# Side-chain requirements of a minibinder against a RidA family protein

The surface that the binder covers on its target, a RidA family protein from a Gemmatimonadota bacterium, comprises an arginine-rich segment near the N-terminus, a helix bearing amide and basic side chains, and a largely hydrophobic patch of strands. All structures and binding effects described here are predicted by computation rather than measured in a laboratory.

Target sequence: MARRRRRRLKFVQARLERLSGNQCVARVHLEEAPYGCYVGSAVVGGGPDEDGLLATARATAAALMQAVGMDHSLKVHGVKLFEAFGQSAVLVQIGAKLRARAQALIGFCVAGTDPARAAALAVLNATNRALDIG

Starting binder, 89 residues: MKKLSDEERKENFKKSLKELGLYEDVKKETREFVKETNQDLVSALQDVLYDYGLEPDEDGSVVPAEKIDGEFQAARIAKAIEILGIKDQ

The predicted pose of the binder on its target:
């Protein structure tokens, strides 16, 4: 019997740029074989050090909504950068509405040297199974 | 019932997966998932286990997966972060 094949999204890149006036602009690029290309962006401004991570998480959610359709809703409520024992991690909280069902999703990724990438991957961690992807 | 350490949960995970005859397959497929998706190791492992209809229990052992509940899995991750003493920044 053939197993059901889930869609698999490839994380390609997260770019984060801090602009004058305390704005952060993020762009996230996801791909899906053979031809899927999903680019999301988000702007966040006037906030604390986690603004770039929030922008990145929101850009990732935007790219995901392109991939799965705009009848789904993914709203990033928050992002936290945590540190312990020489490791840092990004935690994201997402409010999702999928097929008229509301869910609260939380994702996690160890940050290493690239916390913006970790924010994007934490969003994927939170959503992969709920969106039936990966 | 006593709270388990991370080491105890890891041992339960390995043991239960080996009892199912899936340990080496899951390891290989997790590495392949990372290569294919550029996602992190935790996400890859969770997704590979989900494809087998499996999820880790709170003691680390793999059990048949219930319906997806991202909130439940994320709560386990958040609690693990809290237990490790990770500070909010």
């Amino acid at each position: 019997m053939a197993r059901r094949r889930r869609r698999r999204l490839k994380f390609v890149q997260a770019r984060l740029e801090r602009l004058s006036g305390n704005q952060c602009v993020a762009r996230v690029h996801l791909e899906e074989a053979p031809y899927g290309c999903y680019v999301g962006s988000a702007v966040v401004g006037g906030g604390p050090d986690e603004d770039g991570l929030l922008a990145t998480a929101r850009a990732t959610a935007a790219a995901l909504m392109q991939a799965v359709g705009m009848d789904h809703s993914l709203k990033v409520h928050g992002v936290k950068l945590f540190e312990a024992f020489g490791q840092s991690a990004v935690l994201v909280q997402i409010g999702a509405k999928l097929r008229a069902r509301a869910q609260a999703l939380i994702g996690f990724c160890v940050a290493g040297t690239d916390p913006a990438r970790a924010a994007a991957l934490a969003v994927l961690n939170a959503t992969n199974r709920a969106l039936d992807i990966g | 019932m006593k709270k388990l350490s991370d080491e105890e949960r890891k041992e339960n995970f390995k043991k239960s997966l080996k009892e199912l005859g899936l340990y080496e397959d899951v390891k290989k497929e997790t590495r392949e998932f990372v290569k294919e998706t550029n996602q992190d190791l935790v996400s890859a492992l969770q997704d590979v286990l989900y494809d087998y209809g499996l999820e880790p229990d709170e003691d680390g052992s793999v059990v048949p997966a219930e319906k997806i509940d991202g909130e439940f899995q994320a709560a386990r991750i958040a609690k693990a972060i809290e237990i490790l003493g990770i500070k909010d920044q």

Each candidate is built on the best design so far, called the template, and is compared with it.

## Helix 2, its adjoining loop and the target's N-terminal segment

The first candidate combines D51Y and I86L. Binder D51 forms a salt bridge with target R6, while binder I86 rests against target A84. The variant is predicted to lose much of its affinity, and it has no reliable bound arrangement. Removing a charge that complements R6 is a plausible cause, although the two mutations cannot be separated.

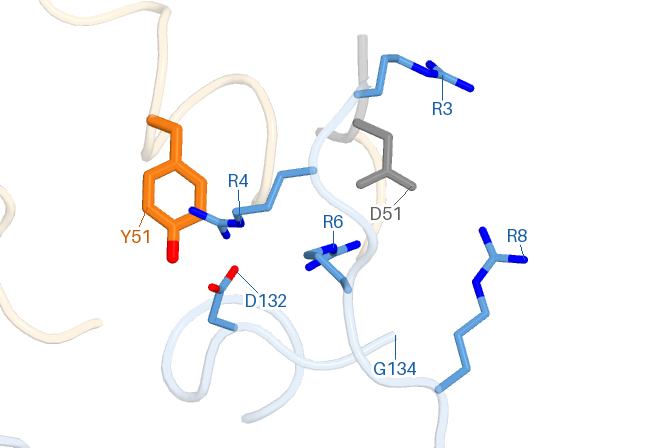
D51Y overlaid on the template's pose near target R6, R8 and D132, with the old side chain gray, the new one orange and target residues blue. Only one of the repeated predictions is pictured each time, with dashes for its possible hydrogen bonds; only those that persist from model to model count as bonds in the text.

E36K, N38W and D40W alter the end of helix 2 and the following loop. Binder E36 pairs with target R8, N38 lies against target K10 and F11 and hydrogen-bonds to the F11 backbone, and D40 touches target C109. Predicted engagement fades sharply. No dependable pose emerges, but lysine could repel R8, and the tryptophans may overfill a closely fitted loop.

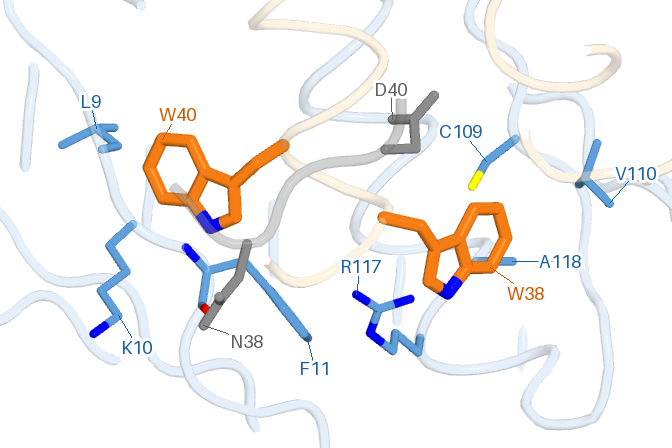
N38W and D40W overlaid on the template's pose near target K10, F11, C109 and R117.

The next candidate carries T37K and E71L. Binder T37 contacts target R8 and L9 and shares a main-chain hydrogen bond with F11, whereas E71 only grazes target A104 and L105. This binder is modelled to bind far more weakly than the template, with its placement unresolved. A lysine beside the basic R8 and K10 may be responsible.

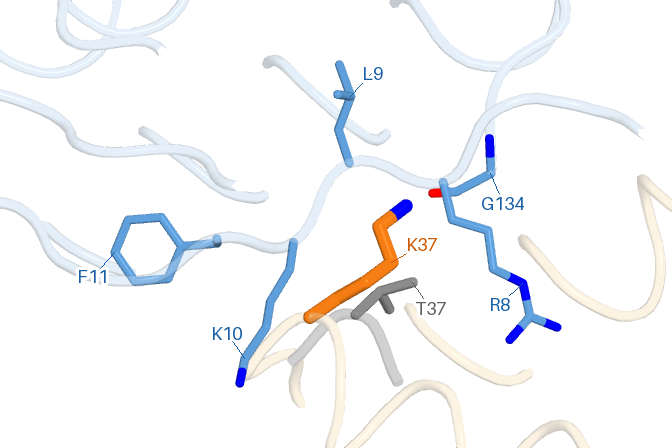
T37K with target R8, L9, K10 and F11.

F33Y and V42K change a binder ring that sits against target R8 and G134 and a helix 3 valine without a lasting target contact. A large loss of affinity is expected. With no trustworthy pose, it is unclear whether the added hydroxyl disturbs the interface or the lysine unsettles the binder itself.

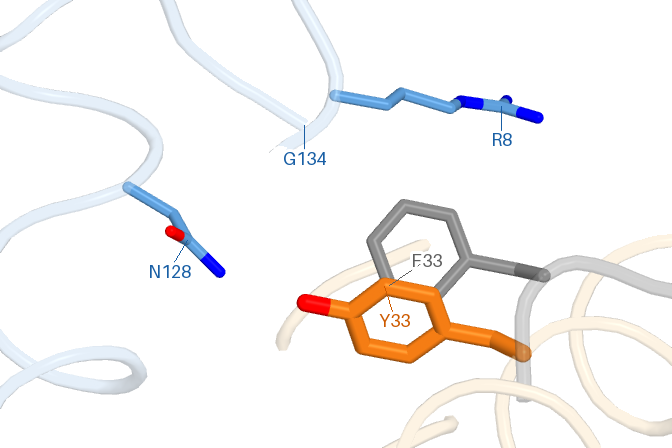
F33Y superimposed on the template's pose beside target R8, N128 and G134.

E36M replaces the acidic partner of target R8, and G70W replaces a loop glycine that brushes target A104. Computed engagement falls steeply, leaving no well-defined complex. Methionine cannot form the salt bridge, and tryptophan may also restrict a loop that relies on glycine's flexibility.

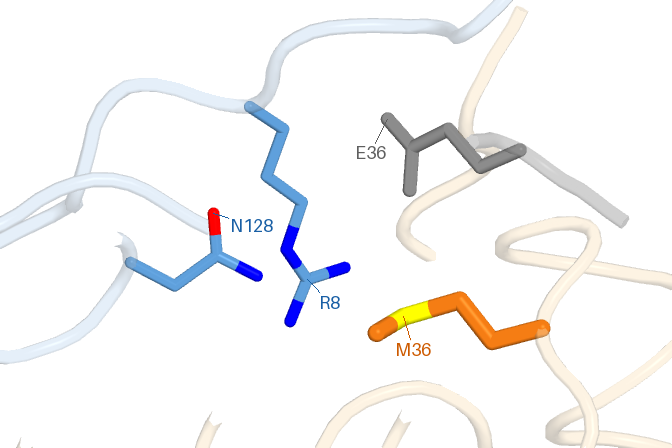
E36M overlaid on the template's pose near target R8 and N128.

## The target's helix and the neighbouring arginines

T37V, S43N and G85L come together. Binder T37 lies along target R8, L9 and F11, S43 hydrogen-bonds to target N125, and G85 makes marginal contact with target F85. The candidate is predicted to bind much more weakly than the template and cannot be placed reliably. Valine keeps threonine's shape without its hydroxyl, while the other mutations add bulk, so either lost polarity or crowding could contribute.

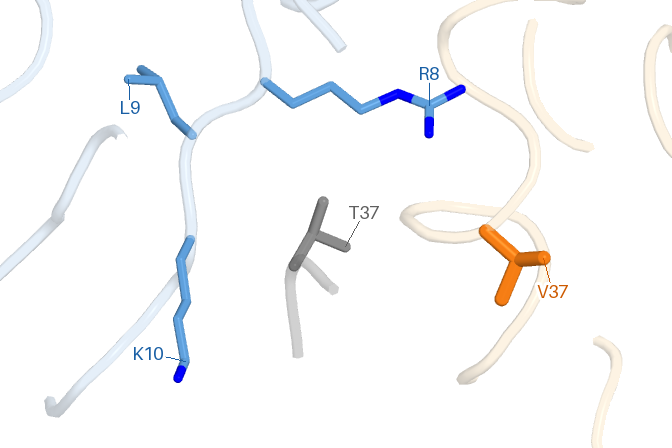
T37V superimposed on the template's pose beside target R8, L9 and K10.

Q46G removes another binder side chain that hydrogen-bonds to target N125, and L84I changes a residue at the fringe of target F85. The variant is expected to lose affinity. Its pose is uncertain, perhaps because glycine both gives up the hydrogen bond and destabilizes helix 3.

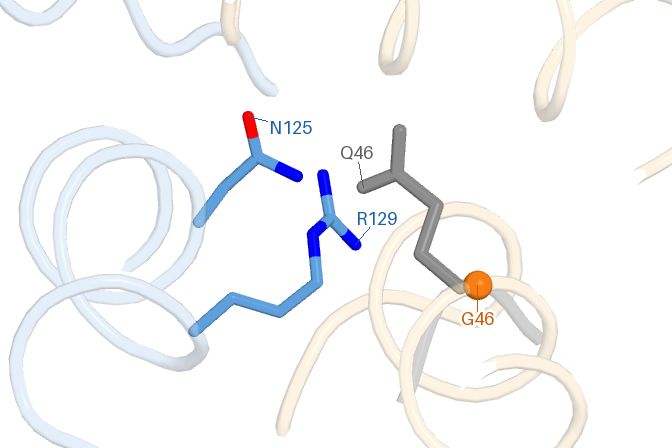
Q46G with target N125 and R129.

E36Y again changes the partner of target R8, this time alongside Q89H at the binder's C-terminus, which scarcely reaches target E83. Modelled engagement weakens greatly, and no credible pose remains. Lysine, methionine and tyrosine at position 36 all accompany large losses, suggesting that the negative charge matters, though none is tested alone.

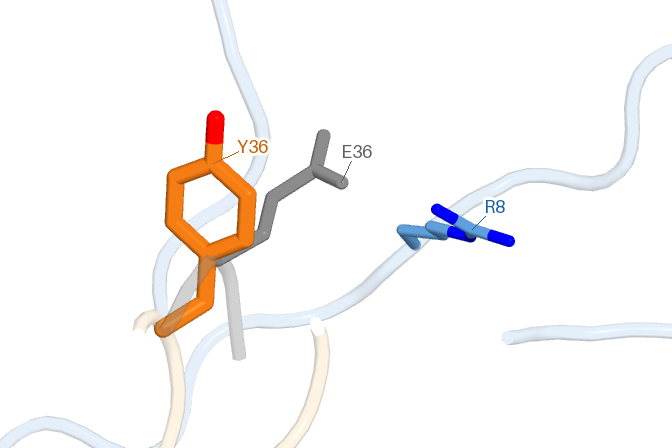
E36Y overlaid on the template's pose next to target R8.

The starting design is still the template when D47T and E71I are introduced. Binder D47 forms salt bridges with target R6 and R129 and hydrogen bonds with R6 and N128, while E71 skims target A104 and L105. This binder is predicted to bind more strongly, and it becomes the template.

The binder shifts on the target, leaving T47 against R6 without either salt bridge and bringing I71 onto target L91. Hydrophobic contact and a better overall fit may outweigh the lost ion pairs, which are costly to strip of water. Neither mutation can take sole credit. The earlier loss with the similar E71L could reflect its companion, T37K.

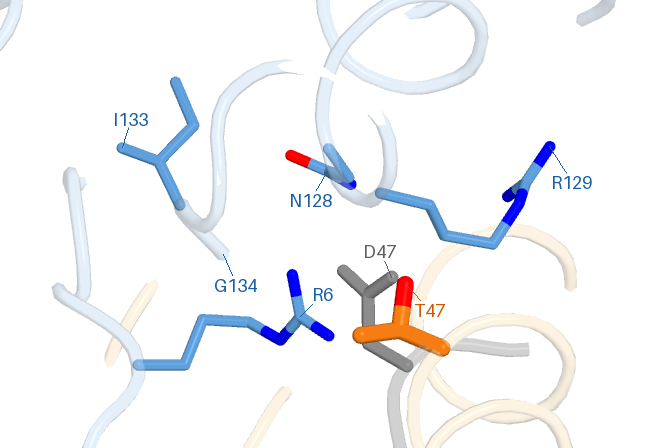
D47T with target R6, N128 and R129.

## Helices 2 and 3 across the basic surface

E29K and E32K reverse two charges on helix 2. In the new template, binder E29 forms a salt bridge with target R4, and E32 lightly touches target R8. The variant is predicted to keep about the same affinity and is not adopted. Neither lysine holds a target contact, and binder T37 loses its packing against target R8 and L9. The R4 salt bridge thus appears dispensable, possibly because it is exposed to solvent.

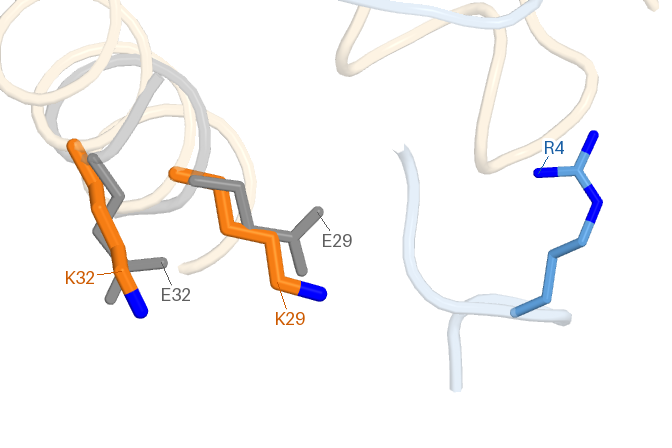
E29K and E32K with target R4.

L22F changes a binder residue with no persistent target contact, while Q46R lengthens a hydrogen-bond partner of target N125. Engagement is predicted to fade. In a shifted pose, F22 still makes no steady contact, R46 bonds to target N125 and the backbones of I106 and N125, and binder V42 meets target F108. These added contacts do not explain the loss, although a positive charge near target R129 could be unfavorable.

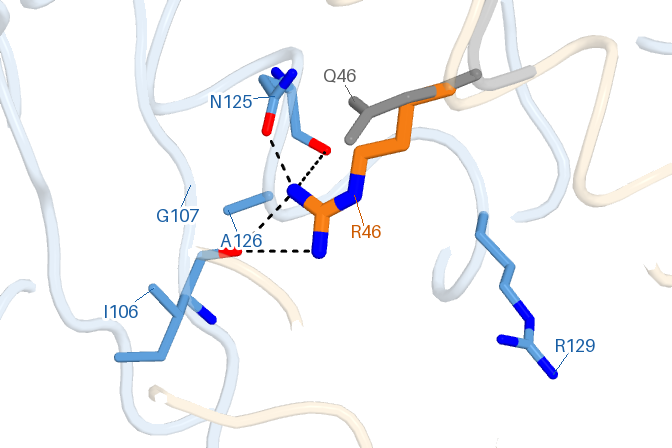
Q46R with target I106, N125 and R129.

F33L, D40E and A74K span the interface. Binder F33 rests on target R8 and G134, D40 on C109, and A74, originally against I106, now on F108. Computed binding is far weaker than the template's, with no settled pose. The missing ring, the longer acid or a charge on the hydrophobic patch could each be responsible.

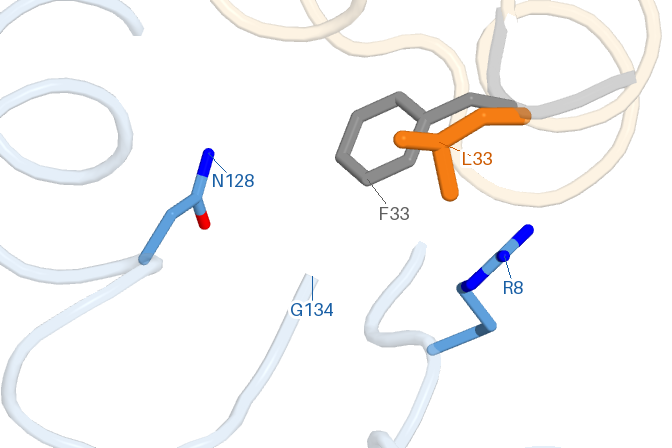
F33L superimposed on the template's pose near target R8, N128 and G134.

E29P and A74R replace the binder's partner for target R4 and the alanine against target F108. A large drop in affinity is predicted, and the complex is poorly defined. Since E29K gives up the same salt bridge with little effect, the likelier causes are proline distorting helix 2 or arginine bringing charge against F108.

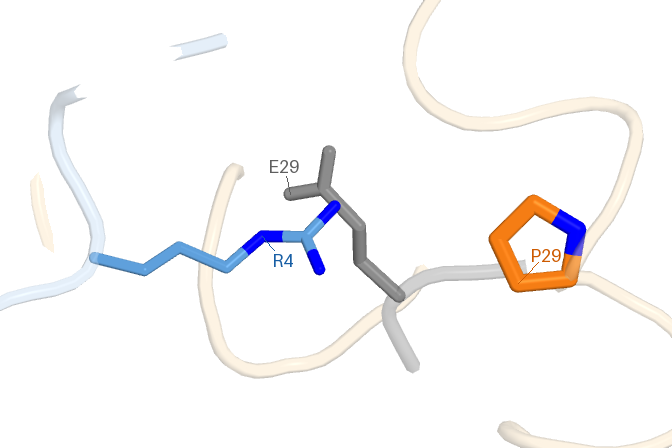
E29P overlaid on the template's pose beside target R4.

## Helix 4, its preceding loop and the target's strands

A74Y and A75F enlarge adjacent binder alanines that touch target F108 and F85, respectively. Predicted engagement intensifies, and both mutations pass into the template.

Y74 extends across target F108, C109 and V110 and hydrogen-bonds to the V110 backbone, while F75 meets target F82, F85 and Q87. Elsewhere, binder E36 gains packing against target R8 as T37 loses it, Q46 settles against target R129, and T47 bonds to target N128. The rings probably cover hydrophobic surface that alanine cannot reach, which suggests that any penalty from lysine or arginine at position 74 is not one of size alone.

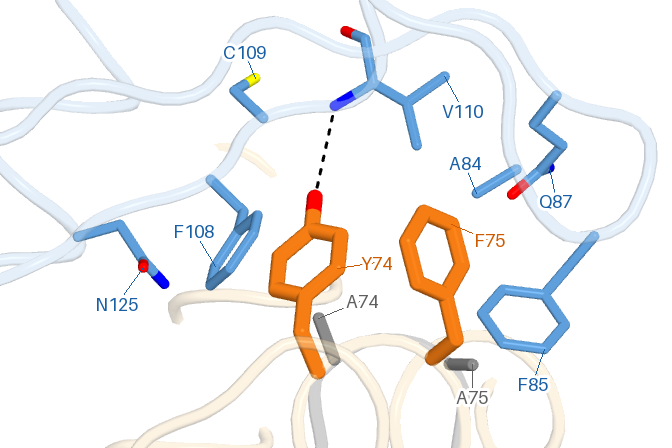
A74Y and A75F with target F85, Q87, F108, C109 and V110.

S43M and F75Y alter the serine bonded to target N125 and the ring lying on target F82, F85 and Q87. This candidate is expected to bind far more weakly than the template. M43 contacts target L121, L124 and N125 but lacks the hydrogen bond, and Y75 retains only F85.

Binder E36, N38 and D40 also lose packing against target R8, F11 and C109, respectively, although T37 regains R8 and Q39 bonds to the backbone of target G134. Methionine may wedge the nearby loop out of place, consistent with the earlier loss involving S43N, and the tyrosine hydroxyl may suit the phenylalanine cluster poorly.

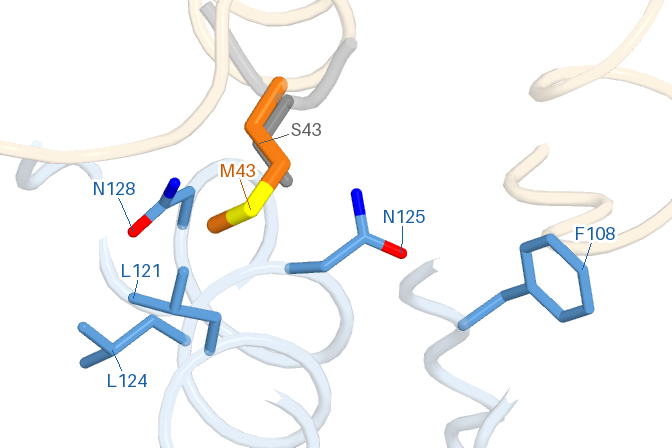
S43M with target L121, L124 and N125.

D40E and Y74W enlarge two binder residues that touch target C109, with Y74 also covering F108 and bonding to V110. The variant is predicted to lose much of its affinity and has no reliable pose. Tryptophan lacks the hydroxyl and may fit poorly, but D40E also appears in an earlier large loss, so either could be at fault.

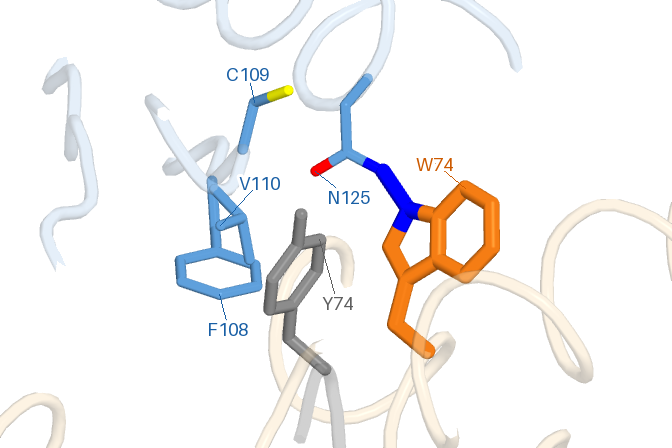
Y74W with target F108, C109, V110 and N125.

P64K, K67N and I68S lie in the strand and loop before helix 4. None of the old residues holds a steady target contact in this template, although I68 touches target R129 in the starting design. The candidate is modelled to bind more strongly, and all three mutations are kept. K64 and N67 make no lasting contact, S68 just reaches R129, and binder Q46 gains a hydrogen bond to that arginine. The direct contacts explain little, so the benefit may come from a rearrangement of the loop around R129.

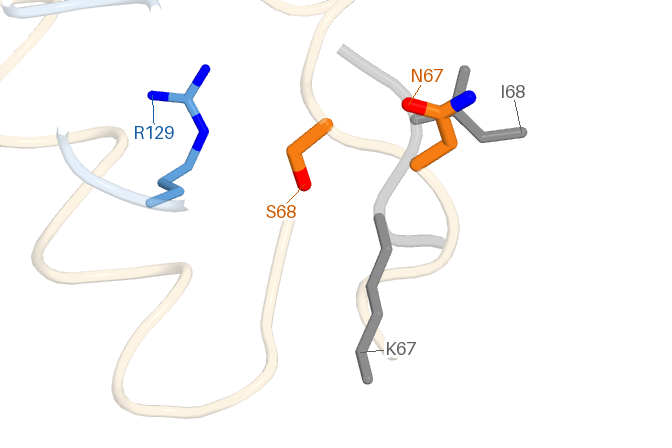
I68S and K67N with target R129.

## The interface as a whole

The best design carries D47T, P64K, K67N, I68S, E71I, A74Y and A75F. It is predicted to bind far better than the starting design, and its interface is modelled with confidence.

Final sequence: MKKLSDEERKENFKKSLKELGLYEDVKKETREFVKETNQDLVSALQTVLYDYGLEPDEDGSVVKAENSDGIFQYFRIAKAIEILGIKDQ

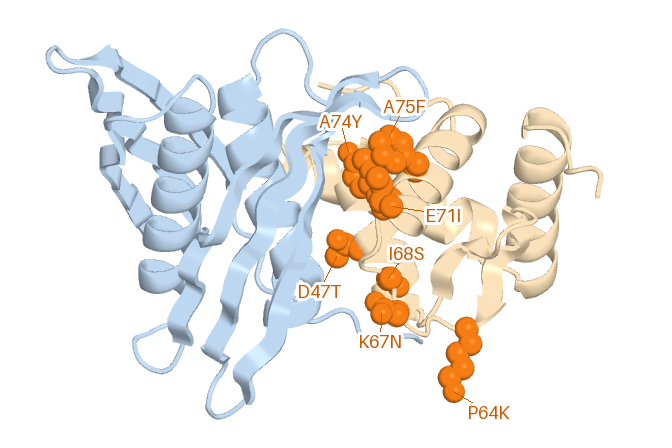
The final complex, with the target pale blue, the binder pale orange and side chains that differ from the start shown as orange spheres.

Along the target's N-terminal segment, the predictions favor phenylalanine at binder position 33 and an acid at 36 against target R8, with another acid at 51 facing R6. They also favor retaining the compact polar run of binder T37, N38, Q39 and D40, which hydrogen-bonds to the backbone of target F11 and reaches R117, N128 and C109. Against the target's helix, the preferred residues are neutral hydrogen-bond partners: a small serine at 43 for N125, glutamine at 46 for N125 and R129, and threonine at 47 for N128. Binder Y50 packs against target R129, and binder D69 forms a salt bridge with it.

On the target's strands, the predictions favor a hydrophobic and aromatic face on helix 4. Binder I71, F72 and F75 together cover target F82, F85 and F108, while a tyrosine at 74 both packs and bonds to the backbone of target V110. Because every candidate combines mutations, preferences at single positions remain inferences. Within that limit, the predictions argue against positive charge at binder positions 36, 37, 46 and 74, larger side chains at 38, 40 and 43, an added ring hydroxyl at 33 or 75, and proline or glycine within the contacting helices.